The starting design is a nanobody that sits across a helix, a strand and the loop between them on a heavy-metal-associated domain-containing protein from a Nitrososphaeria archaeon. All structures and binding outcomes here are computed, and none has been measured.

Target sequence: MVEGKARGVFRILNMDCTSCTRAISRTLYKLDGVIDVSFNYISDKIYVEYDPEKVTMDDIKKAVKKIGFKIIEF

Starting design: QVQLQESGGGLVQAGGSLRLSCTYSGQTDDVVAFGWFRQAPGKERETVATIFVYHGRTQYADAVKGRFTISRDNAKDTVYLEMNSLKPEDTAVYYCASRYLDDGGNAEWNWGQGTQVTVSS

Computed backbone of the complex, before any changes:
């Protein structure tokens, strides 16, 4: 369905509040090229679908770090 | 919650064009996308087109690429689907949809009541 998409899987190391995932998701949807963001709170993983011509995995990590979270690629 | 009202459906001959409208109202703060879905008799509902709120990009199902265009007019709180070169297989109920963030940060679709599009051969 989605053309030119890539998927990134990330883990948040300091997920410590119920509203944190909504803030992270909102931040990521504002990045030019992010298509979908979903969370598995059991594993603390974030799944991001994105257009690699518009945004990179580093851009995604930087945006999340900027709002105060530790994030690594899985 | 976002309320959605579709209009513009009808009967059209193959090769014709039709423009669907969807007015939205209510809480739009965490809407990340709008879209159009369709469901033909005996088939599952399928995504047709999506427009993203923050960056404005659009996405289309392969079956409609080059023929359909989704757009949004923020001043009128309306999402459009312009359908050209219509085929009988485009016959379906078309649903406007909004995708919003739930409290957990996951996005969920919310659909309108639908408008019938019938394409005669």
């Amino acid at each position: 369905m989605v053309e030119g998409k890539a998927r990134g899987v990330f883990r948040i190391l300091n997920m410590d509040c119920t509203s944190c995932t909504r803030a992270i998701s909102r931040t990521l949807y504002k990045l030019d090229g992010v298509i979908d963001v979903s969370f598995n709170y059991i594993s603390d993983k974030i799944y991001v679908e994105y257009d690699p011509e518009k945004v990179t995995m580093d851009d995604i990590k930087k945006a999340v770090k900027k709002i105060g979270f530790k994030i690594i690629e899985f | 919650q976002v309320q959605l009202q579709e209009s513009g459906g009808g009967l059209v001959q193959a090769g014709g064009s039709l423009r669907l409208s969807c007015t939205y109202s209510g809480q739009t703060d965490d809407v990340v996308a709008f879209g159009w879905f369709r469901q033909a008799p005996g088939k599952e509902r399928e995504t047709v087109a999506t427009i993203f709120v923050y960056h404005g990009r659009t996405q289309y199902a392969d079956a409609v690429k080059g023929r359909f265009t989704i757009s949004r007019d923020n001043a009128k709180d309306t999402v459009y689907l312009e359908m050209n070169s219509l085929k009988p297989e485009d016959t379906a109920v078309y649903y406007c949809a909004s995708r919003y963030l739930d409290d957990g940060g996951n996005a969920e679709w919310n659909w309108g009541q639908g408008t019938q599009v019938t394409v005669s051969s």

Residues are numbered sequentially along each chain, not by an antibody scheme. From CDR1, Asp30 forms salt bridges with Arg22 and Arg26 on the target helix, and Val32 rests against target Tyr29. From CDR2, Phe52 meets target Ile35, Tyr54 lies against target Tyr29 and Lys30, and His55 and Arg57 engage the loop around target Asp32. In CDR3, Leu101, Gly104 and Gly105 follow the helix, while Arg99 and Asn106 reach Asp36 and Phe39 on the target strand. Framework Lys65 pairs with target Glu3. This design is the initial running best.

The first design carries V31I in CDR1. One would expect this variant to bind the target about as tightly as the running best. Neither valine nor the slightly larger isoleucine makes a lasting contact with the target, so the added carbon probably has nothing to bury itself against. Val31 stays.

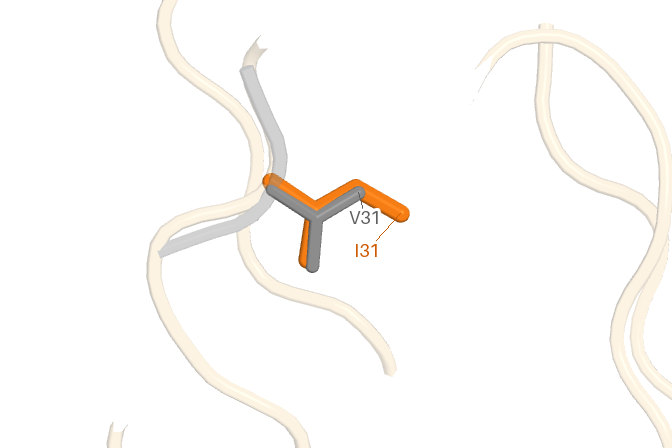
V31I is shown with the old side chain gray and the new one orange; target residues, blue in close-ups, are too distant to appear here. These views use one predicted model apiece and draw its polar contacts as dashes; the text counts only contacts that most of the models share.

The next design combines H55R in CDR2 with D103E in CDR3. I'd call the pair a predicted loser for binding. Arg55 still lies against target Asp32 but lacks the histidine's hydrogen bond to the backbone of target Val34, and residue 103 only grazes the helix in either form. Nearby, binder Arg57 leaves target Asp32 and Lys54 for Asp51, and binder Tyr54 loses target Tyr29. A second arginine may unsettle CDR2, although neither mutation is tested alone.

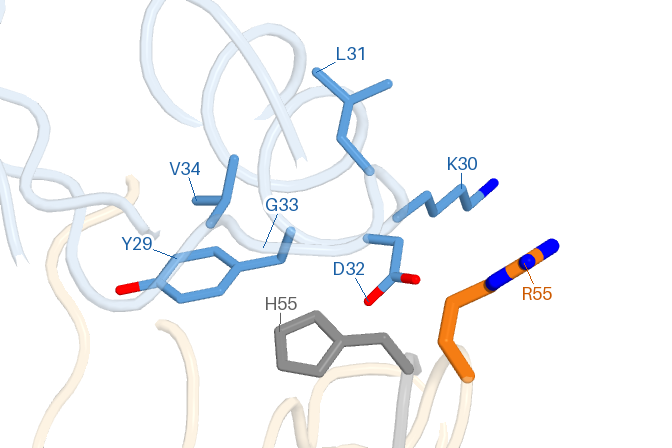
H55R is shown beside the target segment from Tyr29 to Val34.

In silico, H55N, R99Y and G105Q together should lower affinity sharply. The variant cannot be placed reliably on the target, so its new contacts are unknown. At stake are the hydrogen bond from His55 to target Val34, the salt bridge from Arg99 to target Asp36, and the backbone hydrogen bond from Gly105 to target Ser25. Disturbing any of them could contribute.

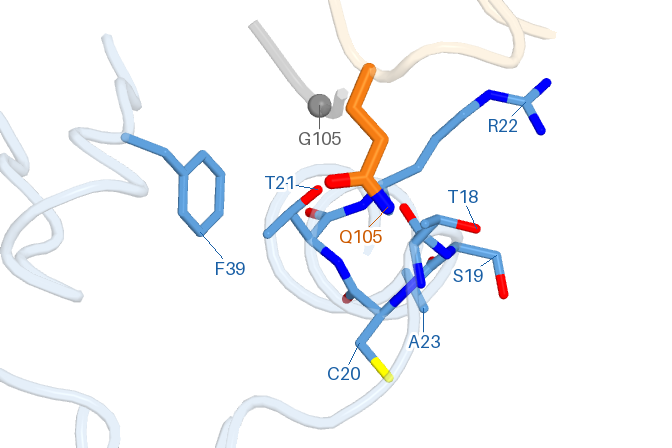
G105Q is overlaid on the earlier design's pose, near target Thr21, Arg22 and Phe39.

Within CDR2, the F52S and Y54E mutations are predicted to decrease affinity. Serine no longer reaches target Ile35 as phenylalanine does, and glutamate keeps target Lys30 but gives up Tyr29. Binder His55 shifts its hydrogen bonding from the backbone of target Val34 to that of Lys30 and Asp32, and binder Asn106 loses its bond to target Phe39. Removing both rings probably leaves less nonpolar surface buried.

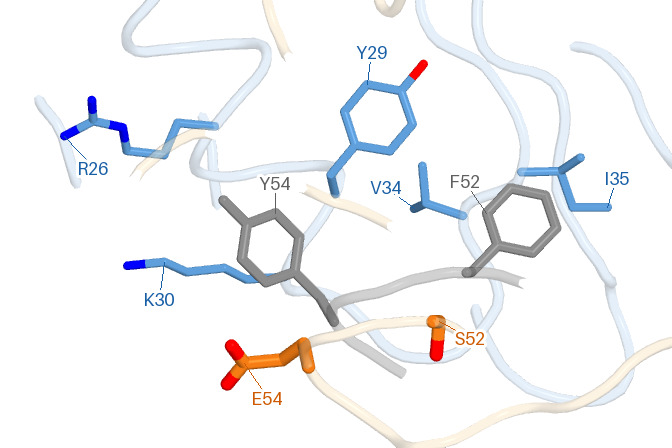
Y54E and F52S appear with target Arg26, Tyr29, Lys30, Val34 and Ile35.

One would expect Y54E alone to bind more weakly than the running best. Again residue 54 touches target Lys30 without Tyr29, and binder His55 loses its bond to target Val34. This mutation is therefore enough to do harm without F52S. An acid might seem suited to a site beside a lysine, but the charge apparently cannot replace the packing of a ring.

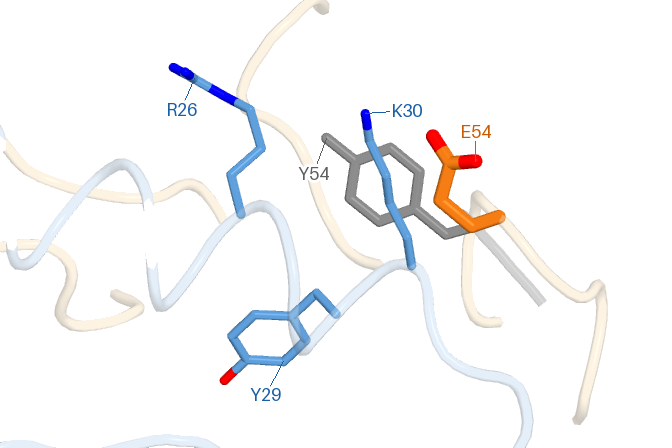
Y54E is shown with target Arg26, Tyr29 and Lys30.

At the same position, I'd call Y54F neutral for predicted binding. Phenylalanine keeps the contacts with target Tyr29 and Lys30 and also meets target Arg26, which gains a hydrogen bond from the backbone of binder Asp29. Set beside Y54E, this suggests that the ring matters and the hydroxyl is dispensable. With no clear gain, Tyr54 stays.

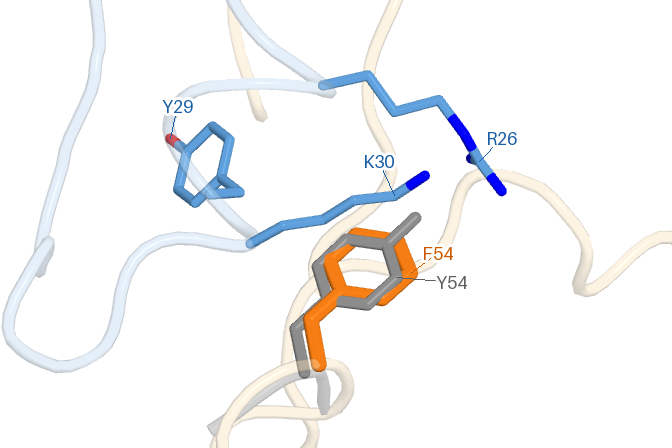
Y54F appears alongside target Arg26, Tyr29 and Lys30.

In silico, N106F in CDR3 should lower affinity. Asparagine hydrogen-bonds to the backbone of target Phe39, whereas phenylalanine spreads over target Ser38, Phe39 and Tyr41 without that bond. Binder Leu101 also loses target Ser25, while binder Arg57 gains a salt bridge to target Asp51. The exposed backbone of a strand may be better served by a small polar partner than by a bulky ring.

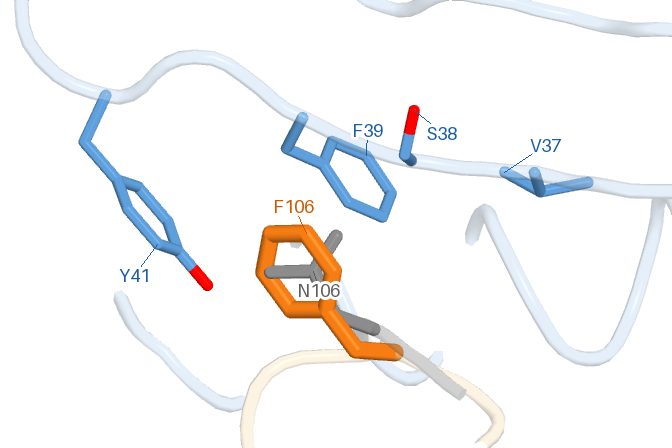
N106F is shown with target Val37, Ser38, Phe39 and Tyr41.

Made together, Y54W and G105R are predicted to decrease affinity greatly. No dependable arrangement of the complex emerges. Tryptophan enlarges the ring that lies against target Tyr29 and Lys30. Arginine adds a long, positive side chain where the binder's backbone approaches target Ser25, on a helix already rich in positive charge. Crowding or repulsion is plausible, but the effects cannot be separated.

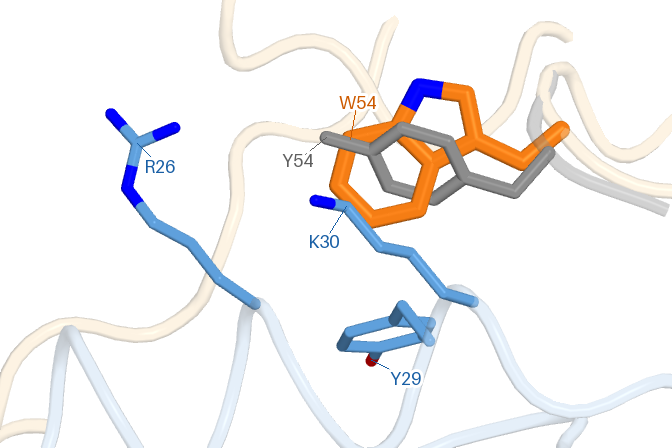
Y54W is shown near target Arg26, Tyr29 and Lys30.

One would expect the design with Y54H and G105M to bind far more weakly than the running best. It too has no well-defined position on the target, leaving the fate of the old helix contacts unknown. Glutamine, arginine and methionine at binder position 105 have now all accompanied this result. That hints at too little room for a side chain, though each comes with other mutations.

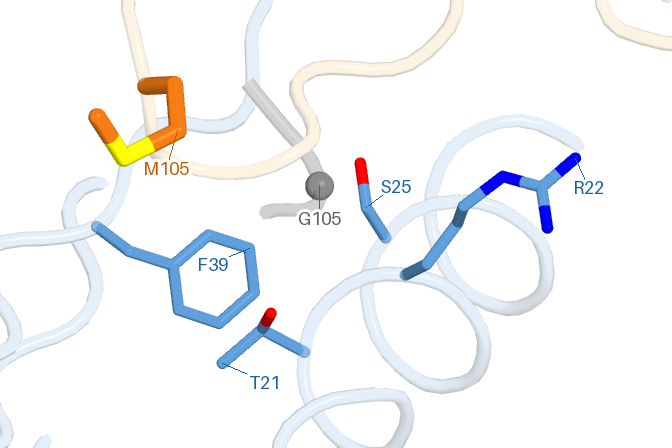
G105M is overlaid on the earlier design's pose, among target Thr21, Arg22, Ser25 and Phe39.

I'd call N106Y a loser for modelled binding. Tyrosine lies against target Ser38 and Phe39 and, like asparagine, hydrogen-bonds to the Phe39 backbone. Binder Ala107 even gains a contact with target Tyr29, so the contacts alone do not explain the decline. A lost hydrogen bond cannot account for both N106F and N106Y, and their shared bulk is a likelier cause.

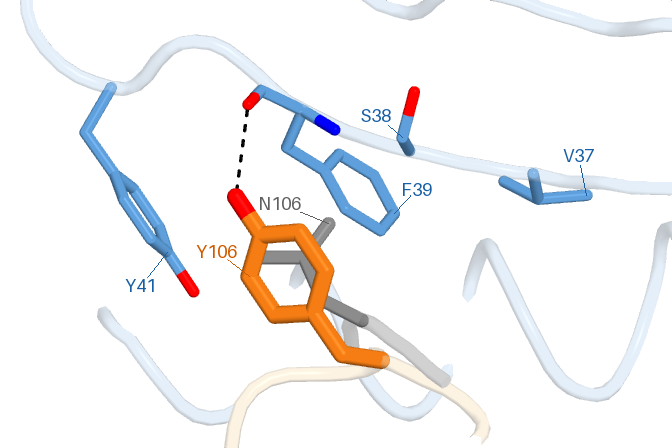
N106Y appears with target Val37, Ser38, Phe39 and Tyr41.

In silico, F52W with G104N should raise affinity. Tryptophan preserves the packing against target Ile35 and adds a hydrogen bond to its backbone, which phenylalanine, lacking a ring NH, cannot offer. Asn104 keeps the backbone hydrogen bond to target Thr21, adds one to target Tyr41, and rests against that tyrosine. Both mutations extend existing contacts, so either or both may supply the gain. This design becomes the running best, and both are carried forward.

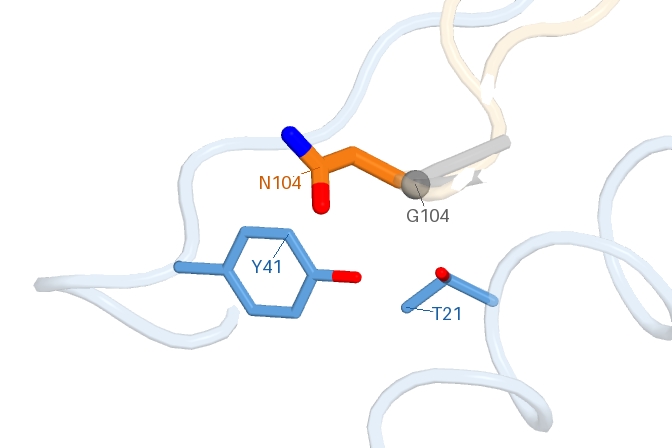
G104N is shown with target Thr21 and Tyr41.

Within this new background, D30S is predicted to leave affinity about the same. The salt bridges to target Arg22 and Arg26 give way to a hydrogen bond from serine to Arg22, and binder Asp103 loses the salt bridge it now makes with that arginine. Binder Tyr54 gains a hydrogen bond to target Arg26. Such bonds may compensate, since surface salt bridges compete with water and often contribute little. Asp30 stays.

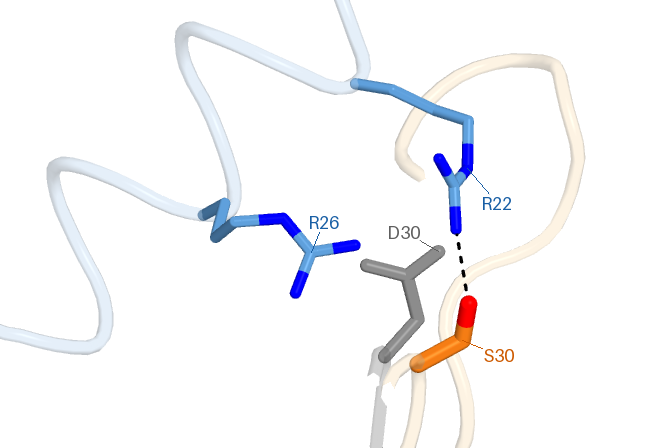
D30S appears beside target Arg22 and Arg26.

One would expect the design carrying D30Q, H55I and L101N to bind much more weakly than the running best. Its placement is too uncertain for contacts to be read. Glutamine removes the charge facing target Arg22 and Arg26, isoleucine has no side-chain donor for target Val34, and asparagine puts a polar group where leucine covers the target helix. All three CDRs change at once, so no single mutation can be blamed.

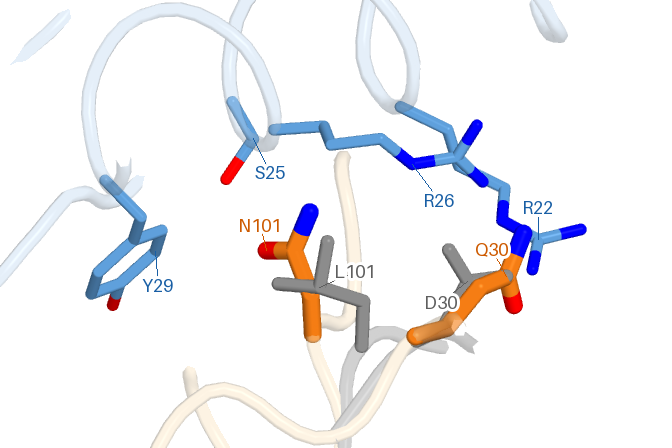
L101N and D30Q are overlaid on the earlier design's pose, with target Arg22, Ser25, Arg26 and Tyr29.

In CDR3, I'd call D102G a predicted winner for binding. The contacts offer no clear reason: residue 102 only brushes target Arg22 before and after, and binder Leu101 loses its contact with target Tyr29. Removing the aspartate may relieve strain or charge repulsion within the loop, where another acid follows directly. The design becomes the running best, carrying F52W, D102G and G104N.

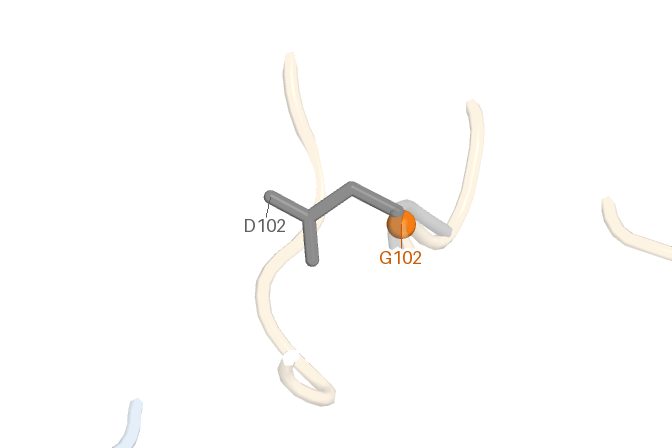
D102G is shown with no target residue near enough to be drawn.

In silico, R57Y in CDR2 should lower affinity. Arginine forms a salt bridge with target Asp32 while lying against the like-charged target Lys54. Tyrosine removes that repulsion and packs against target Ile35 and Lys54, but it no longer engages Asp32. The result suggests that a polar partner for this aspartate is worth more than added packing, and the mutation is dropped.

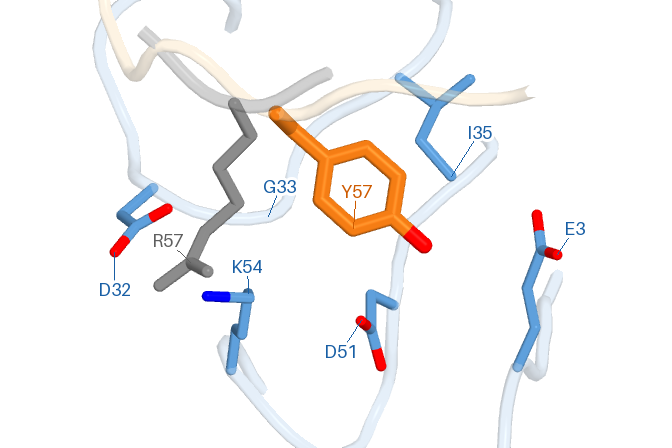
R57Y is shown among target residues including Asp32, Ile35, Asp51 and Lys54.

Within the binder, D29L, R57I and D103K together are computed to decrease affinity severely, and no trustworthy complex results. In the running best, the backbone of Asp29 bonds to target Arg26, Arg57 pairs with target Asp32, and Asp103 pairs with target Arg22. The mutations strip acids from beside a basic helix, turn one into a positive charge, and offer target Asp32 a hydrocarbon. Each is a plausible cost, but their shares are unknown.

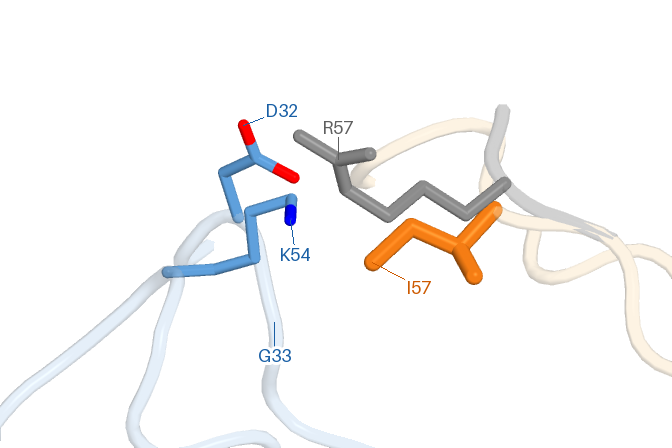
R57I is overlaid on the earlier design's pose, near target Asp32, Gly33 and Lys54.

One would expect the design with R57N, G102F and D103E to bind more tightly than the running best. Neutral Asn57 hydrogen-bonds to both target Asp32 and Lys54, serving the acid without repelling the base. Phe102 only skims target Arg22, and Glu103 exchanges the salt bridge to Arg22 for a backbone hydrogen bond to target Thr21. Position 57 offers an attractive explanation that agrees with R57Y, but no design isolates R57N. All three mutations pass into the new running best.

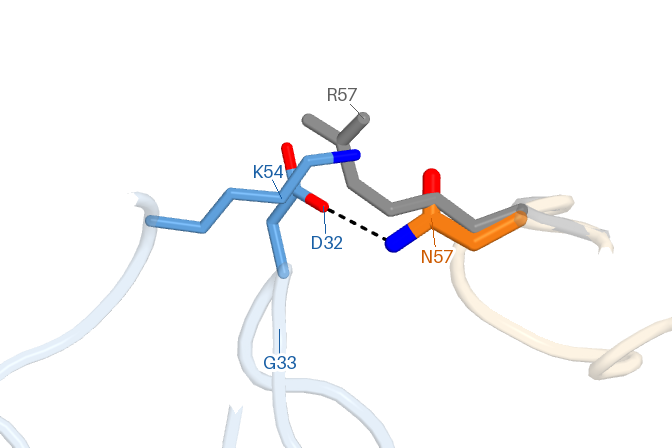
R57N appears with target Asp32, Gly33 and Lys54.

I'd call Y54I a heavy loser for predicted binding. Tyrosine here spans target Arg26, Tyr29 and Lys30, whereas isoleucine reaches only Lys30. CDR3 changes too: Leu101 trades packing against target Arg22 for a backbone hydrogen bond, Glu103 loses its bond to target Thr21, and Asn106 stops packing against target Phe39. Together with Y54E and Y54F, this suggests that the site needs a broad, flat ring, and that hydrophobicity alone is not enough.

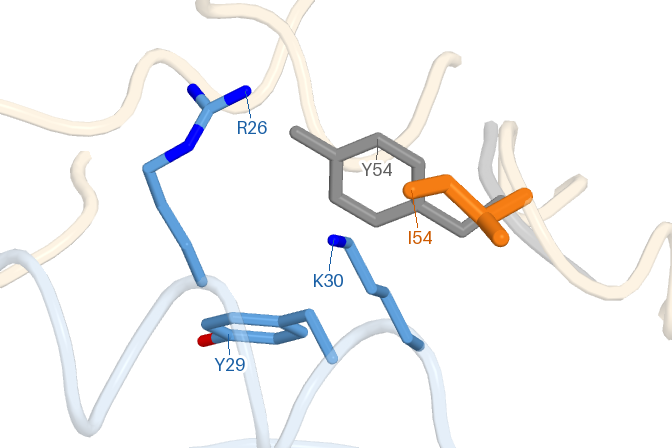
Y54I is shown beside target Arg26, Tyr29 and Lys30.

The best design overall carries F52W, R57N, D102F, D103E and G104N relative to the start. Its interface is modelled with confidence, and it is predicted to bind far better than the starting design.

Final design: QVQLQESGGGLVQAGGSLRLSCTYSGQTDDVVAFGWFRQAPGKERETVATIWVYHGNTQYADAVKGRFTISRDNAKDTVYLEMNSLKPEDTAVYYCASRYLFENGNAEWNWGQGTQVTVSS

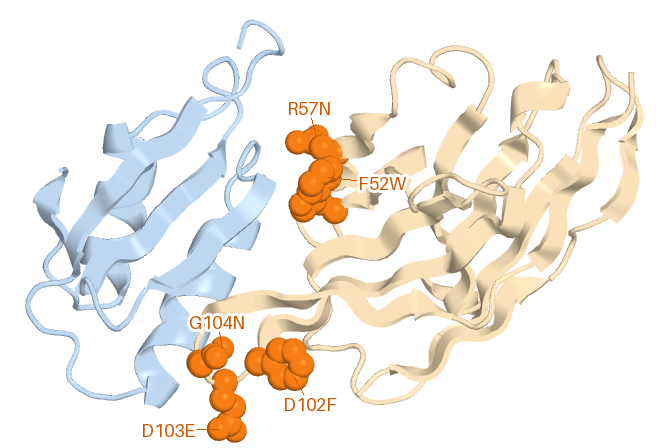
The whole final complex is shown with the target pale blue, the binder pale orange and the side chains that differ from the start as orange spheres.

Along the target helix, the predictions favor tyrosine or phenylalanine at binder position 54, lying across target Arg26, Tyr29 and Lys30. They also support keeping binder Leu101 and Gly105, although these are changed only alongside other residues. Binder Asp30 pairs with the helix arginines, but serine does about as well. Position 102 makes little contact, and improved designs carry either glycine or phenylalanine there in place of aspartate.

Along the target strand and loops, the predictions favor residues that hydrogen-bond as well as pack. The best design sets Trp52 against target Ile35, Asn104 against target Tyr41, a compact Asn106 against target Phe39, and a neutral Asn57 between target Asp32 and Lys54. It retains His55 for the backbone of target Val34 and Arg99 for target Asp36. The choices the predictions argue against are glutamate or isoleucine at binder position 54, phenylalanine or tyrosine at 106, tyrosine at 57 and, less certainly, a long side chain at 105.